# Changing a nanobody against a nucleotidyltransferase

The target is a nucleotidyltransferase from Agreia pratensis.

Target sequence: MIAPENVLLLGAVGSTAHGLASTESDRDLSGVFAHPTDALFTFDRPNDSVVTHDPDSALHEIEKFLRLALTSNPAALEVLWLDEYDVVTDSGRELIAIRESFLGTDSVRDAYLGYAKAQWKRACSRKSSIEHGNVGLDRRVHKGIRHTIRLLEQAQALLSTGRVAVAVADPHFYLNDLPVLSDDRLHELVRERLETVASMPSVLPDAPDRGAAEHLLRGIRYRFLQSDAPGTAGGR

Starting nanobody, numbered sequentially along its chain: EVQLVESGGGLVQAGGSLGLSCSASGLTFSNYLNGWYRQAPGKQREFVARISRSGSTNYADTVKGRFTISRDNAKNTVYLQMNSLKPEDTAVYYCSSFDLGFDDYWGQGTLVTVSS

Predicted structure:
């Protein structure tokens, strides 16, 4: 378990953050925590991720989180661009303050295209393995298709504006239009979006600023080595 | 095993017409999303036209109204009819086939040169 004072950021992700939640949607949480620095100097390295249920949450330790963000992991990047947070400490605010430093043209293209292709491939493969004889898509795989298209929209916004757009631009398109498209129309749409992300101009730097991330990590490790300071408001 | 072979490229005057074809061995085009792409020297490869398994077509804005993609399932052949050709249409044209995200197949290309 993570001590509450060790959580740096925590906020709602998934369909809630994307603007696609229904009354039946669960509120999923994601966040960042830091181990006490002394705990890292042991033979039994503490866990770098913690997953809980009721409510569902996934938190990454700061060092792992920074590595994920530096490689443009979409879920990690989203955590830094939420509109609201359930928890945000001084260290959490410092992490948000450098969020543009994690962005780079090549890393964004590689990560978002790779995740979108993997989601699409899994949706197609799942349909094949579940239903008789037909390679097409069905209702049960539409969530994967929605994630595929959303990742590609997010990548376009990143490359064109330099910002992570967590909420989708048009929820009606995702909730009403996508579910009724034929397999052929979905295939063409995904191909078109992949090609756009692969070739469109980018306003991002060539690569992320690893130095900024390392500087922040060192500061956090120093802060968490000093033990709990009496009277610290807002957390560390 | 899978081979896509383009033919029909050549030199044509601006305003002229040219028909490209793509034959396949090792796959049946009607089971795939099929396309034509082109690459001018020093430029990125760009989309020209696609035809779906059901026969629906899509075109790049730069070729709409001038180019037509079609498929003859009996001959296992995909075509690109190019009319009102412009010098900026000069490129190597590639035939492609895409299954539902598993594998992409590409031909070797055929050169189209449009003289002014």
């Amino acid at each position: 378990m993570i001590a509450p004072e060790n959580v740096l950021l925590l906020g709602a992700v998934g369909s809630t953050a994307h603007g696609l939640a229904s009354t039946e949607s669960d509120r999923d949480l994601s966040g960042v925590f830091a181990h006490p620095t002394d705990a890292l100097f042991t033979f039994d390295r503490p866990n770098d991720s913690v997953v809980t249920h009721d409510p569902d949450s996934a938190l990454h330790e700061i060092e792992k989180f920074l590595r994920l963000a530096l490689t443009s992991n979409p879920a990690a990047l989203e955590v830094l661009w939420l509109d609201e947070y359930d928890v945000v400490t001084d260290s959490g605010r410092e992490l948000i303050a450098i969020r543009e430093s994690f962005l780079g043209t090549d890393s964004v293209r590689d990560a978002y295209l790779g995740y979108a292709k993997a989601q699409w491939k899994r949706a197609c493969s799942r349909k094949s393995s579940i239903e008789h004889g037909n390679v097409g898509l069905d209702r049960r795989v539409h969530k994967g298709i929605r994630h595929t298209i959303r990742l590609l929209e997010q990548a376009q916004a990143l490359l064109s504006t330099g910002r992570v757009a967590v909420a989708v631009a048009d929820p009606h398109f995702y909730l009403n239009d996508l579910p009724v498209l034929s397999d052929d129309r979905l295939h063409e749409l995904v191909r078109e979006r992949l090609e756009t992300v692969a070739s469109m101009p980018s306003v991002l730097p060539d690569a992320p600023d690893r130095g900024a991330a390392e500087h922040l990590l060192r500061g956090i490790r120093y802060r968490f080595l000093q033990s709990d300071a009496p009277g610290t408001a807002g957390g560390r | 095993e899978v081979q896509l072979v383009e033919s029909g490229g050549g030199l044509v005057q601006a305003g002229g017409s040219l028909g490209l074809s793509c034959s396949a061995s090792g796959l049946t085009f009607s089971n795939y999303l099929n396309g034509w792409y082109r690459q001018a020297p020093g430029k990125q490869r760009e989309f020209v036209a696609r035809i779906s398994r059901s026969g629906s077509t899509n075109y790049a804005d730069t070729v709409k109204g001038r180019f037509t993609i079609s498929r003859d399932n009996a001959k296992n052949t995909v075509y690109l009819q190019m009319n009102s050709l412009k010098p900026e249409d000069t490129a190597v044209y590639y035939c492609s086939s895409f299954d539902l995200g598993f594998d992409d197949y590409w031909g070797q290309g055929t050169l189209v040169t449009v003289s002014s």

All structures and effects on binding described here are computed predictions, not measurements.

## The nanobody's loops around target His187 and Arg191

The first variant combines L33A in CDR1 with S54K in CDR2, and predicted binding is much weaker. In the starting design, the binder's Leu33 rests against target His187 and Arg191, while its Ser54 hydrogen-bonds to target Asp184 through both backbone and side chain. The variant cannot be placed reliably on the target, so any explanation is an inference from the old contacts. Alanine may leave a gap where leucine sat, and lysine, though opposite in charge to aspartate, may be too long to replace serine's close hydrogen bond. The starting sequence remains the working design.

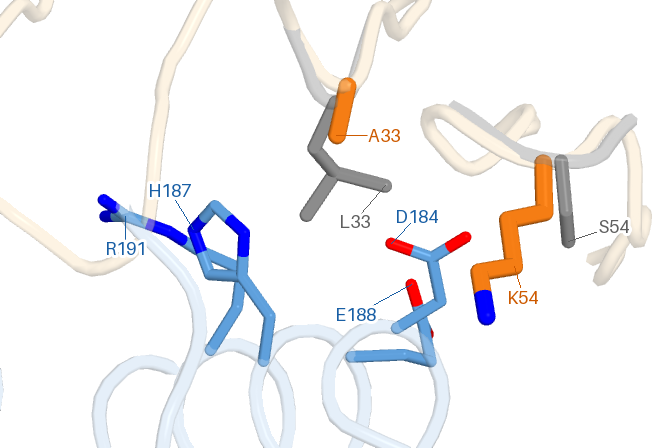
L33A and S54K are laid onto the starting pose, with old side chains in gray, new ones in orange, and target Asp184, His187, Glu188 and Arg191 in blue. Here and below, any dashes link polar atoms that lie close in one sampled model; a bond that most other predictions lack is treated as absent in the text.

Changing CDR3 with F98L and L100F brings a large predicted loss. The binder's Phe98 lies against target Arg191, and its Leu100 touches target Cys124 and His187 while making a backbone hydrogen bond to Trp120. The swap preserves the loop's overall hydrophobicity, yet no dependable complex emerges. This suggests that it matters where the flat ring and the branched chain each sit.

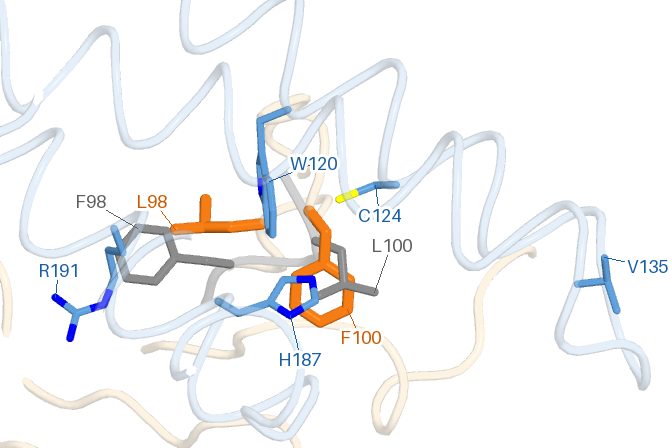
F98L and L100F are shown with target Trp120, Cys124, Val135, His187 and Arg191.

With L33Y and F98Q, predicted binding is again far weaker. Both original binder residues press on target Arg191, whose long side chain offers a surface for packing as well as a charge. Tyrosine may crowd the space that leucine fills, and glutamine gives up the aromatic face. The variant has no trustworthy placement, and either change could be responsible.

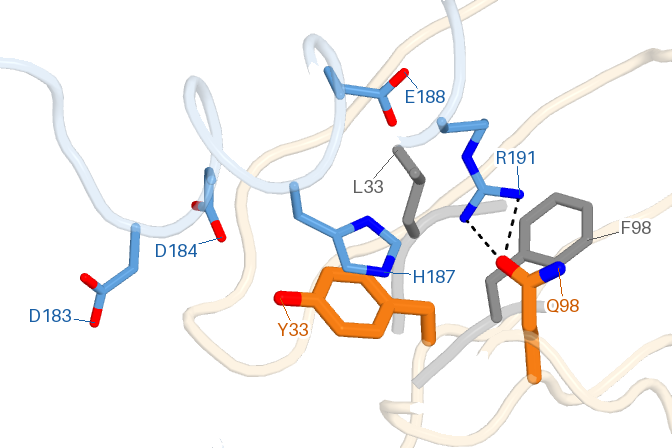
L33Y and F98Q appear beside target Asp183, Asp184, His187, Glu188 and Arg191.

The single CDR3 change D99N gives a predicted gain. The binder's Asp99 makes a backbone hydrogen bond to target His187. Asn99 keeps that bond, and also rests against target Ile130 and hydrogen-bonds to its backbone. The nanobody shifts on the target, so that its Tyr32 now meets target Gly133 and its Leu100 leaves target Cys124.

Asparagine is about the size of aspartate, but it is neutral and its side chain can donate a hydrogen bond, which plausibly suits an approach to the target's backbone. D99N is carried into the working design.

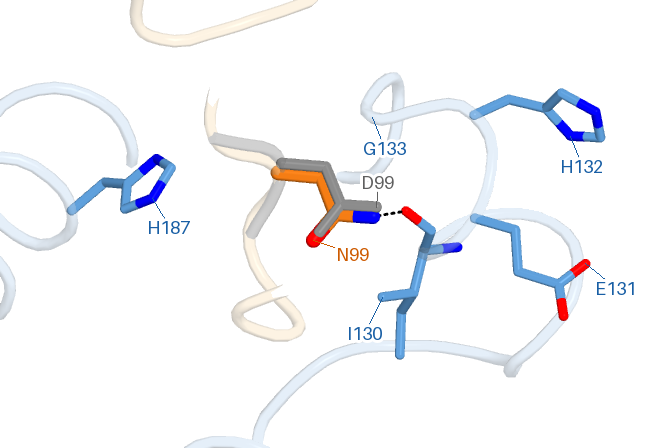
D99N is shown with target Ile130, Glu131, His132, Gly133 and His187.

## CDR2 and its neighbors along target Asp184 and Glu188

Pairing L33S with S54T produces a large predicted loss. Serine is small and polar, so it probably cannot replace the packing of the binder's Leu33 against target His187 and Arg191. Threonine retains the hydroxyl that Ser54 offers to target Asp184, but adds a methyl group beside it. No reliable complex is found, and the pairing leaves each change's share unknown.

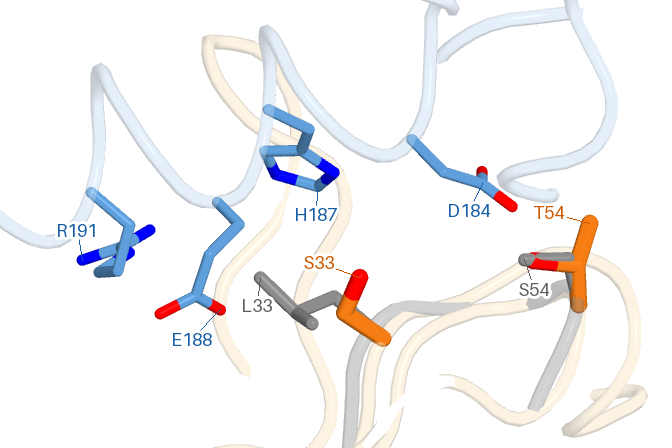
L33S and S54T are overlaid on the working design's pose near target Asp184, His187, Glu188 and Arg191.

N58Y, made alone in CDR2, leaves predicted binding much weaker. The binder's Asn58 sits against target Glu188 and hydrogen-bonds to it. Tyrosine is bulkier and holds its polar group farther from the backbone, which may be hard to accommodate in this version of the loop. The variant's placement is too uncertain to show what the ring does.

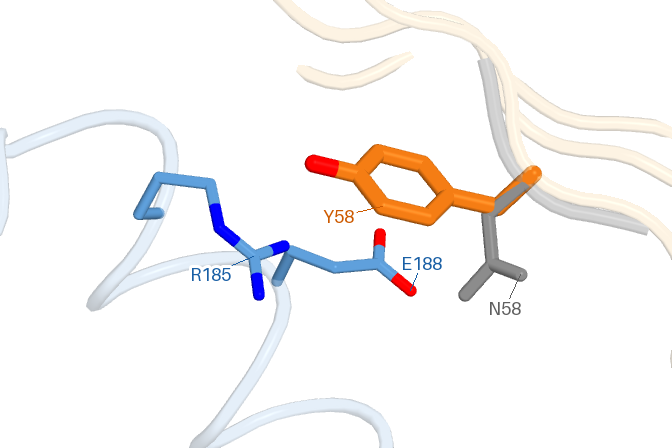
N58Y is laid onto the working design's pose beside target Arg185 and Glu188.

The next variant carries R53I and F98Q, and the predicted loss is large. The binder's Arg53 lies against target Asp184, forms a salt bridge with it, and hydrogen-bonds to the backbone of target Val135. An isoleucine side chain can supply neither polar interaction, while F98Q again takes the ring away from target Arg191. Either could explain why no convincing complex forms in the prediction.

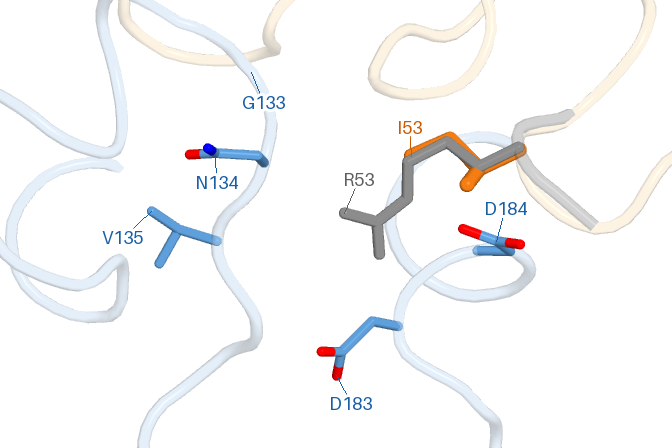
R53I is set on the working design's pose among target Gly133, Asn134, Val135, Asp183 and Asp184.

## The rim near target Gly133 and the packing beside it

N31H and Y32S, both in CDR1, leave predicted binding about the same. The binder's Asn31 only grazes target His132, Gly133 and Asn134, whereas His31 settles against Gly133 and Asn134. Its neighbor goes the other way: Tyr32 hydrogen-bonds to the backbone of target Glu131 and His132 and leans on His132 and Gly133, but Ser32 merely brushes Gly133.

Elsewhere, the binder's Leu33 gains contact with target Glu188, and its Arg50 and Asn58 form a salt bridge and a hydrogen bond, respectively, with target Glu192. The new and lost contacts may simply cancel. Neither change is kept.

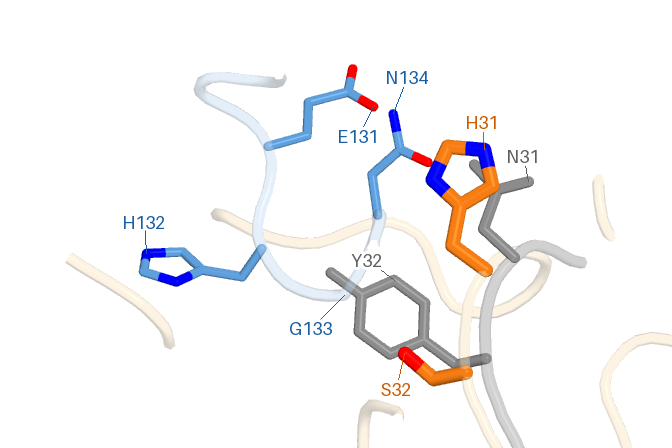
N31H and Y32S are shown with target Glu131, His132, Gly133 and Asn134.

Predicted binding falls sharply with L33V and D103S. Valine is hydrophobic like the binder's Leu33 but shorter, and may not reach target His187 and Arg191. Asp103, in the binder's CDR3, has only glancing contact with target Ile130 and Glu131. It is tempting to blame valine alone, but the variant has no reliable placement and does not separate the changes.

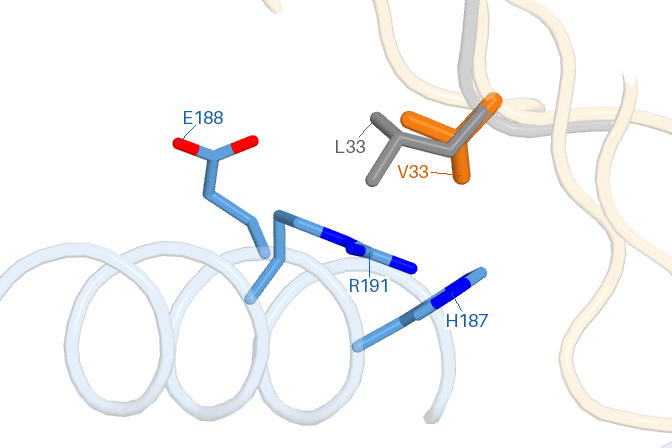
L33V is overlaid on the working design's pose with target His187, Glu188 and Arg191.

F98T on its own causes a large predicted loss. Here the effect belongs to binder position 98, where phenylalanine covers part of target Arg191. The nanobody no longer docks convincingly, probably because a short, polar threonine cannot offer the broad surface of a ring.

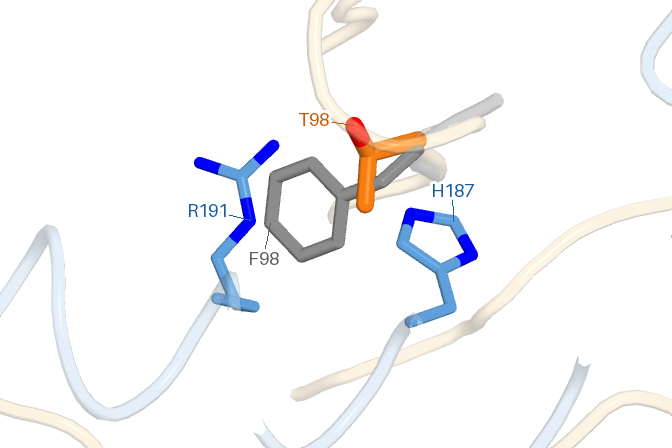
F98T is laid onto the working design's pose next to target His187 and Arg191.

Combining N31S with N58Y makes predicted binding far weaker. The binder's Asn31 only skims the target from His132 to Asn134, while its Asn58 hydrogen-bonds to target Glu188. No clear binding position emerges, just as with N58Y alone, so serine at position 31 evidently does not compensate for the tyrosine.

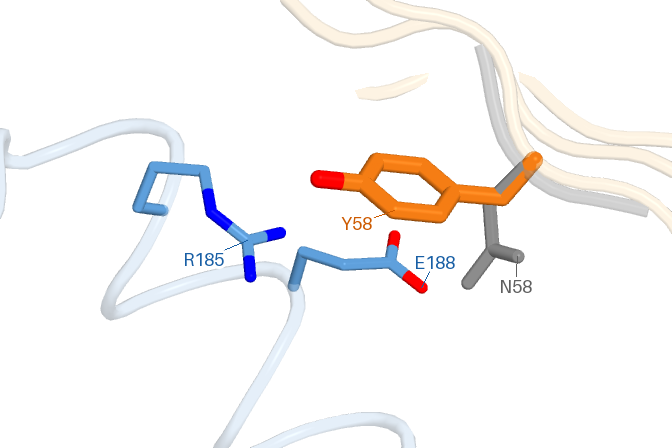
N58Y is shown on the working design's pose with target Arg185 and Glu188.

L100F, now tried alone, gives a large predicted loss. In the working design, the binder's Leu100 nestles among target Trp120, Val135 and His187, with a backbone hydrogen bond to Trp120. Phenylalanine is also hydrophobic, but its rigid ring may not fit that space. The variant's structure is too uncertain to confirm a clash.

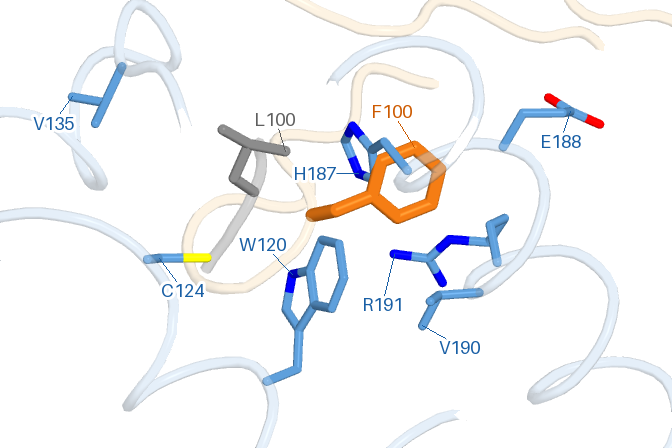
L100F is set on the working design's pose among target Trp120, Cys124, Val135, His187, Glu188, Val190 and Arg191.

## CDR2 and CDR3 across the target helix

S52T together with N58Y makes predicted binding stronger. The binder's Thr52 rests against target Asp184, as Ser52 does before the change. Tyr58 keeps the packing against target Glu188, but hydrogen-bonds to target Arg185 in place of Glu188. The binder's Leu100 also loses its contact with target Val135.

This variant differs from N58Y alone only by S52T, so threonine changes how the tyrosine is tolerated. Its extra methyl group might steady the loop, though the contacts do not reveal a mechanism, and S52T has not been tried by itself. Both changes join D99N in the working design.

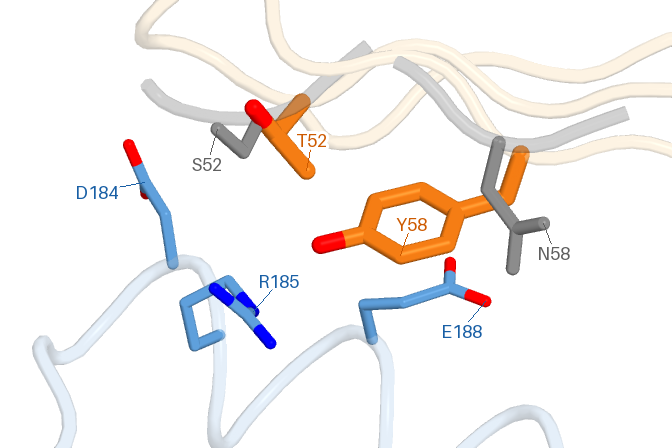
S52T and N58Y are shown with target Asp184, Arg185 and Glu188.

A large predicted loss follows F98Y. Tyrosine preserves the ring that the binder's Phe98 lays against target Arg191 and adds only a hydroxyl, yet the nanobody can no longer be placed with confidence. The hydroxyl may lack room or a hydrogen-bonding partner. An aromatic ring alone is apparently not enough here.

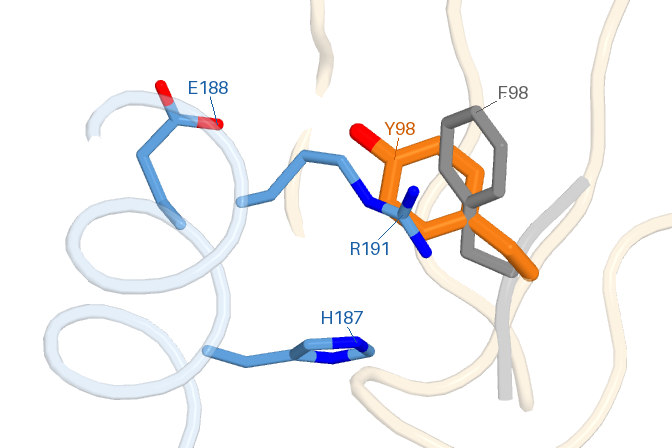
F98Y is overlaid on the working design's pose near target His187, Glu188 and Arg191.

With Y58L, predicted binding is much weaker. Leucine could in principle lie against target Glu188, but it cannot make the hydrogen bond from the binder's Tyr58 to target Arg185. The absence of a dependable complex suggests that, alongside Thr52, this position benefits from tyrosine's hydroxyl, its ring, or both.

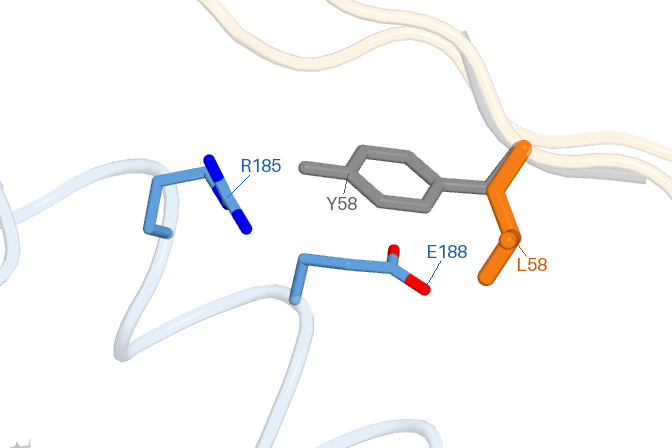
Y58L is laid onto the working design's pose beside target Arg185 and Glu188.

D103E in CDR3 results in a large predicted loss. The binder's Asp103 has no consistent contact with the target in the working design, and glutamate keeps the charge while adding one methylene group. Even so, the variant finds no reliable placement. The contacts do not explain this result.

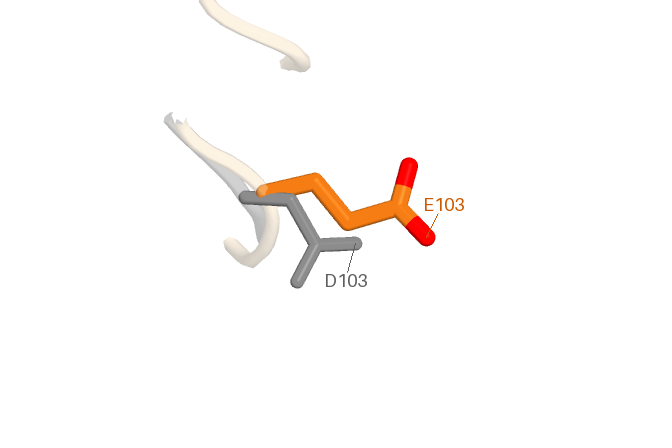
D103E is shown on the working design's pose, with no target residue close enough to draw.

## The whole interface

The best design overall carries S52T, N58Y and D99N. Its predicted binding is much stronger than that of the starting nanobody, and its modelled interface is moderately confident.

Final sequence: EVQLVESGGGLVQAGGSLGLSCSASGLTFSNYLNGWYRQAPGKQREFVARITRSGSTYYADTVKGRFTISRDNAKNTVYLQMNSLKPEDTAVYYCSSFNLGFDDYWGQGTLVTVSS

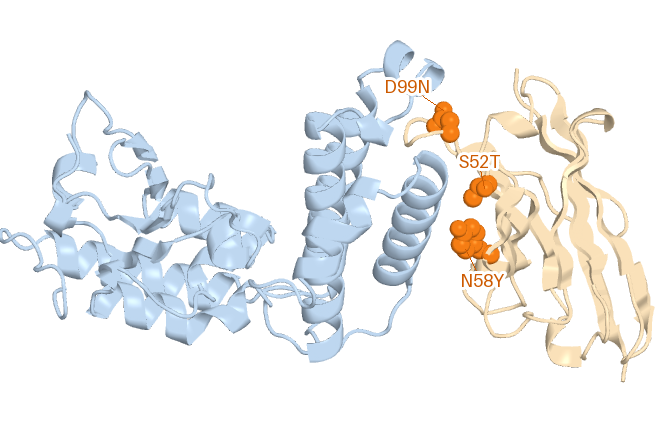
The final complex is shown with the target in pale blue, the binder in pale orange, and the side chains changed by S52T, N58Y and D99N as orange spheres.

The predictions favor a binder that follows the target helix from Asp184 to Glu195, with closely fitted hydrophobic side chains at the center. The binder's Leu33 meets target His187 and Arg191, its Phe98 meets Arg191, and its Leu100 meets Trp120 and His187. Every variant that alters one of these binder residues shows a large predicted loss, although Leu33 is only ever changed alongside another residue.

Around that center, the favored design matches the target's charged side chains with polar partners. Target Asp184 takes a salt bridge from binder Arg53, hydrogen bonds from Ser54 and packing from Thr52. Binder Arg50 pairs with target Glu188 and Glu195, framework Tyr37 hydrogen-bonds to target Glu195, and binder Asp104 pairs with target Arg191, though no variant tests these last three binder positions.

The predictions also prefer neutral asparagine to aspartate at binder position 99, where the final model retains the backbone bond to target His187 but no steady contact with Ile130. They favor Tyr58, reaching target Arg185, when Thr52 accompanies it. Binder positions 31 and 32 tolerate the one pair of changes made to both. What the predictions advise against is resizing the central hydrophobic residues or making them polar, introducing Tyr58 while Ser52 remains, and assuming that a residue with little target contact, such as binder Asp103, is free to change.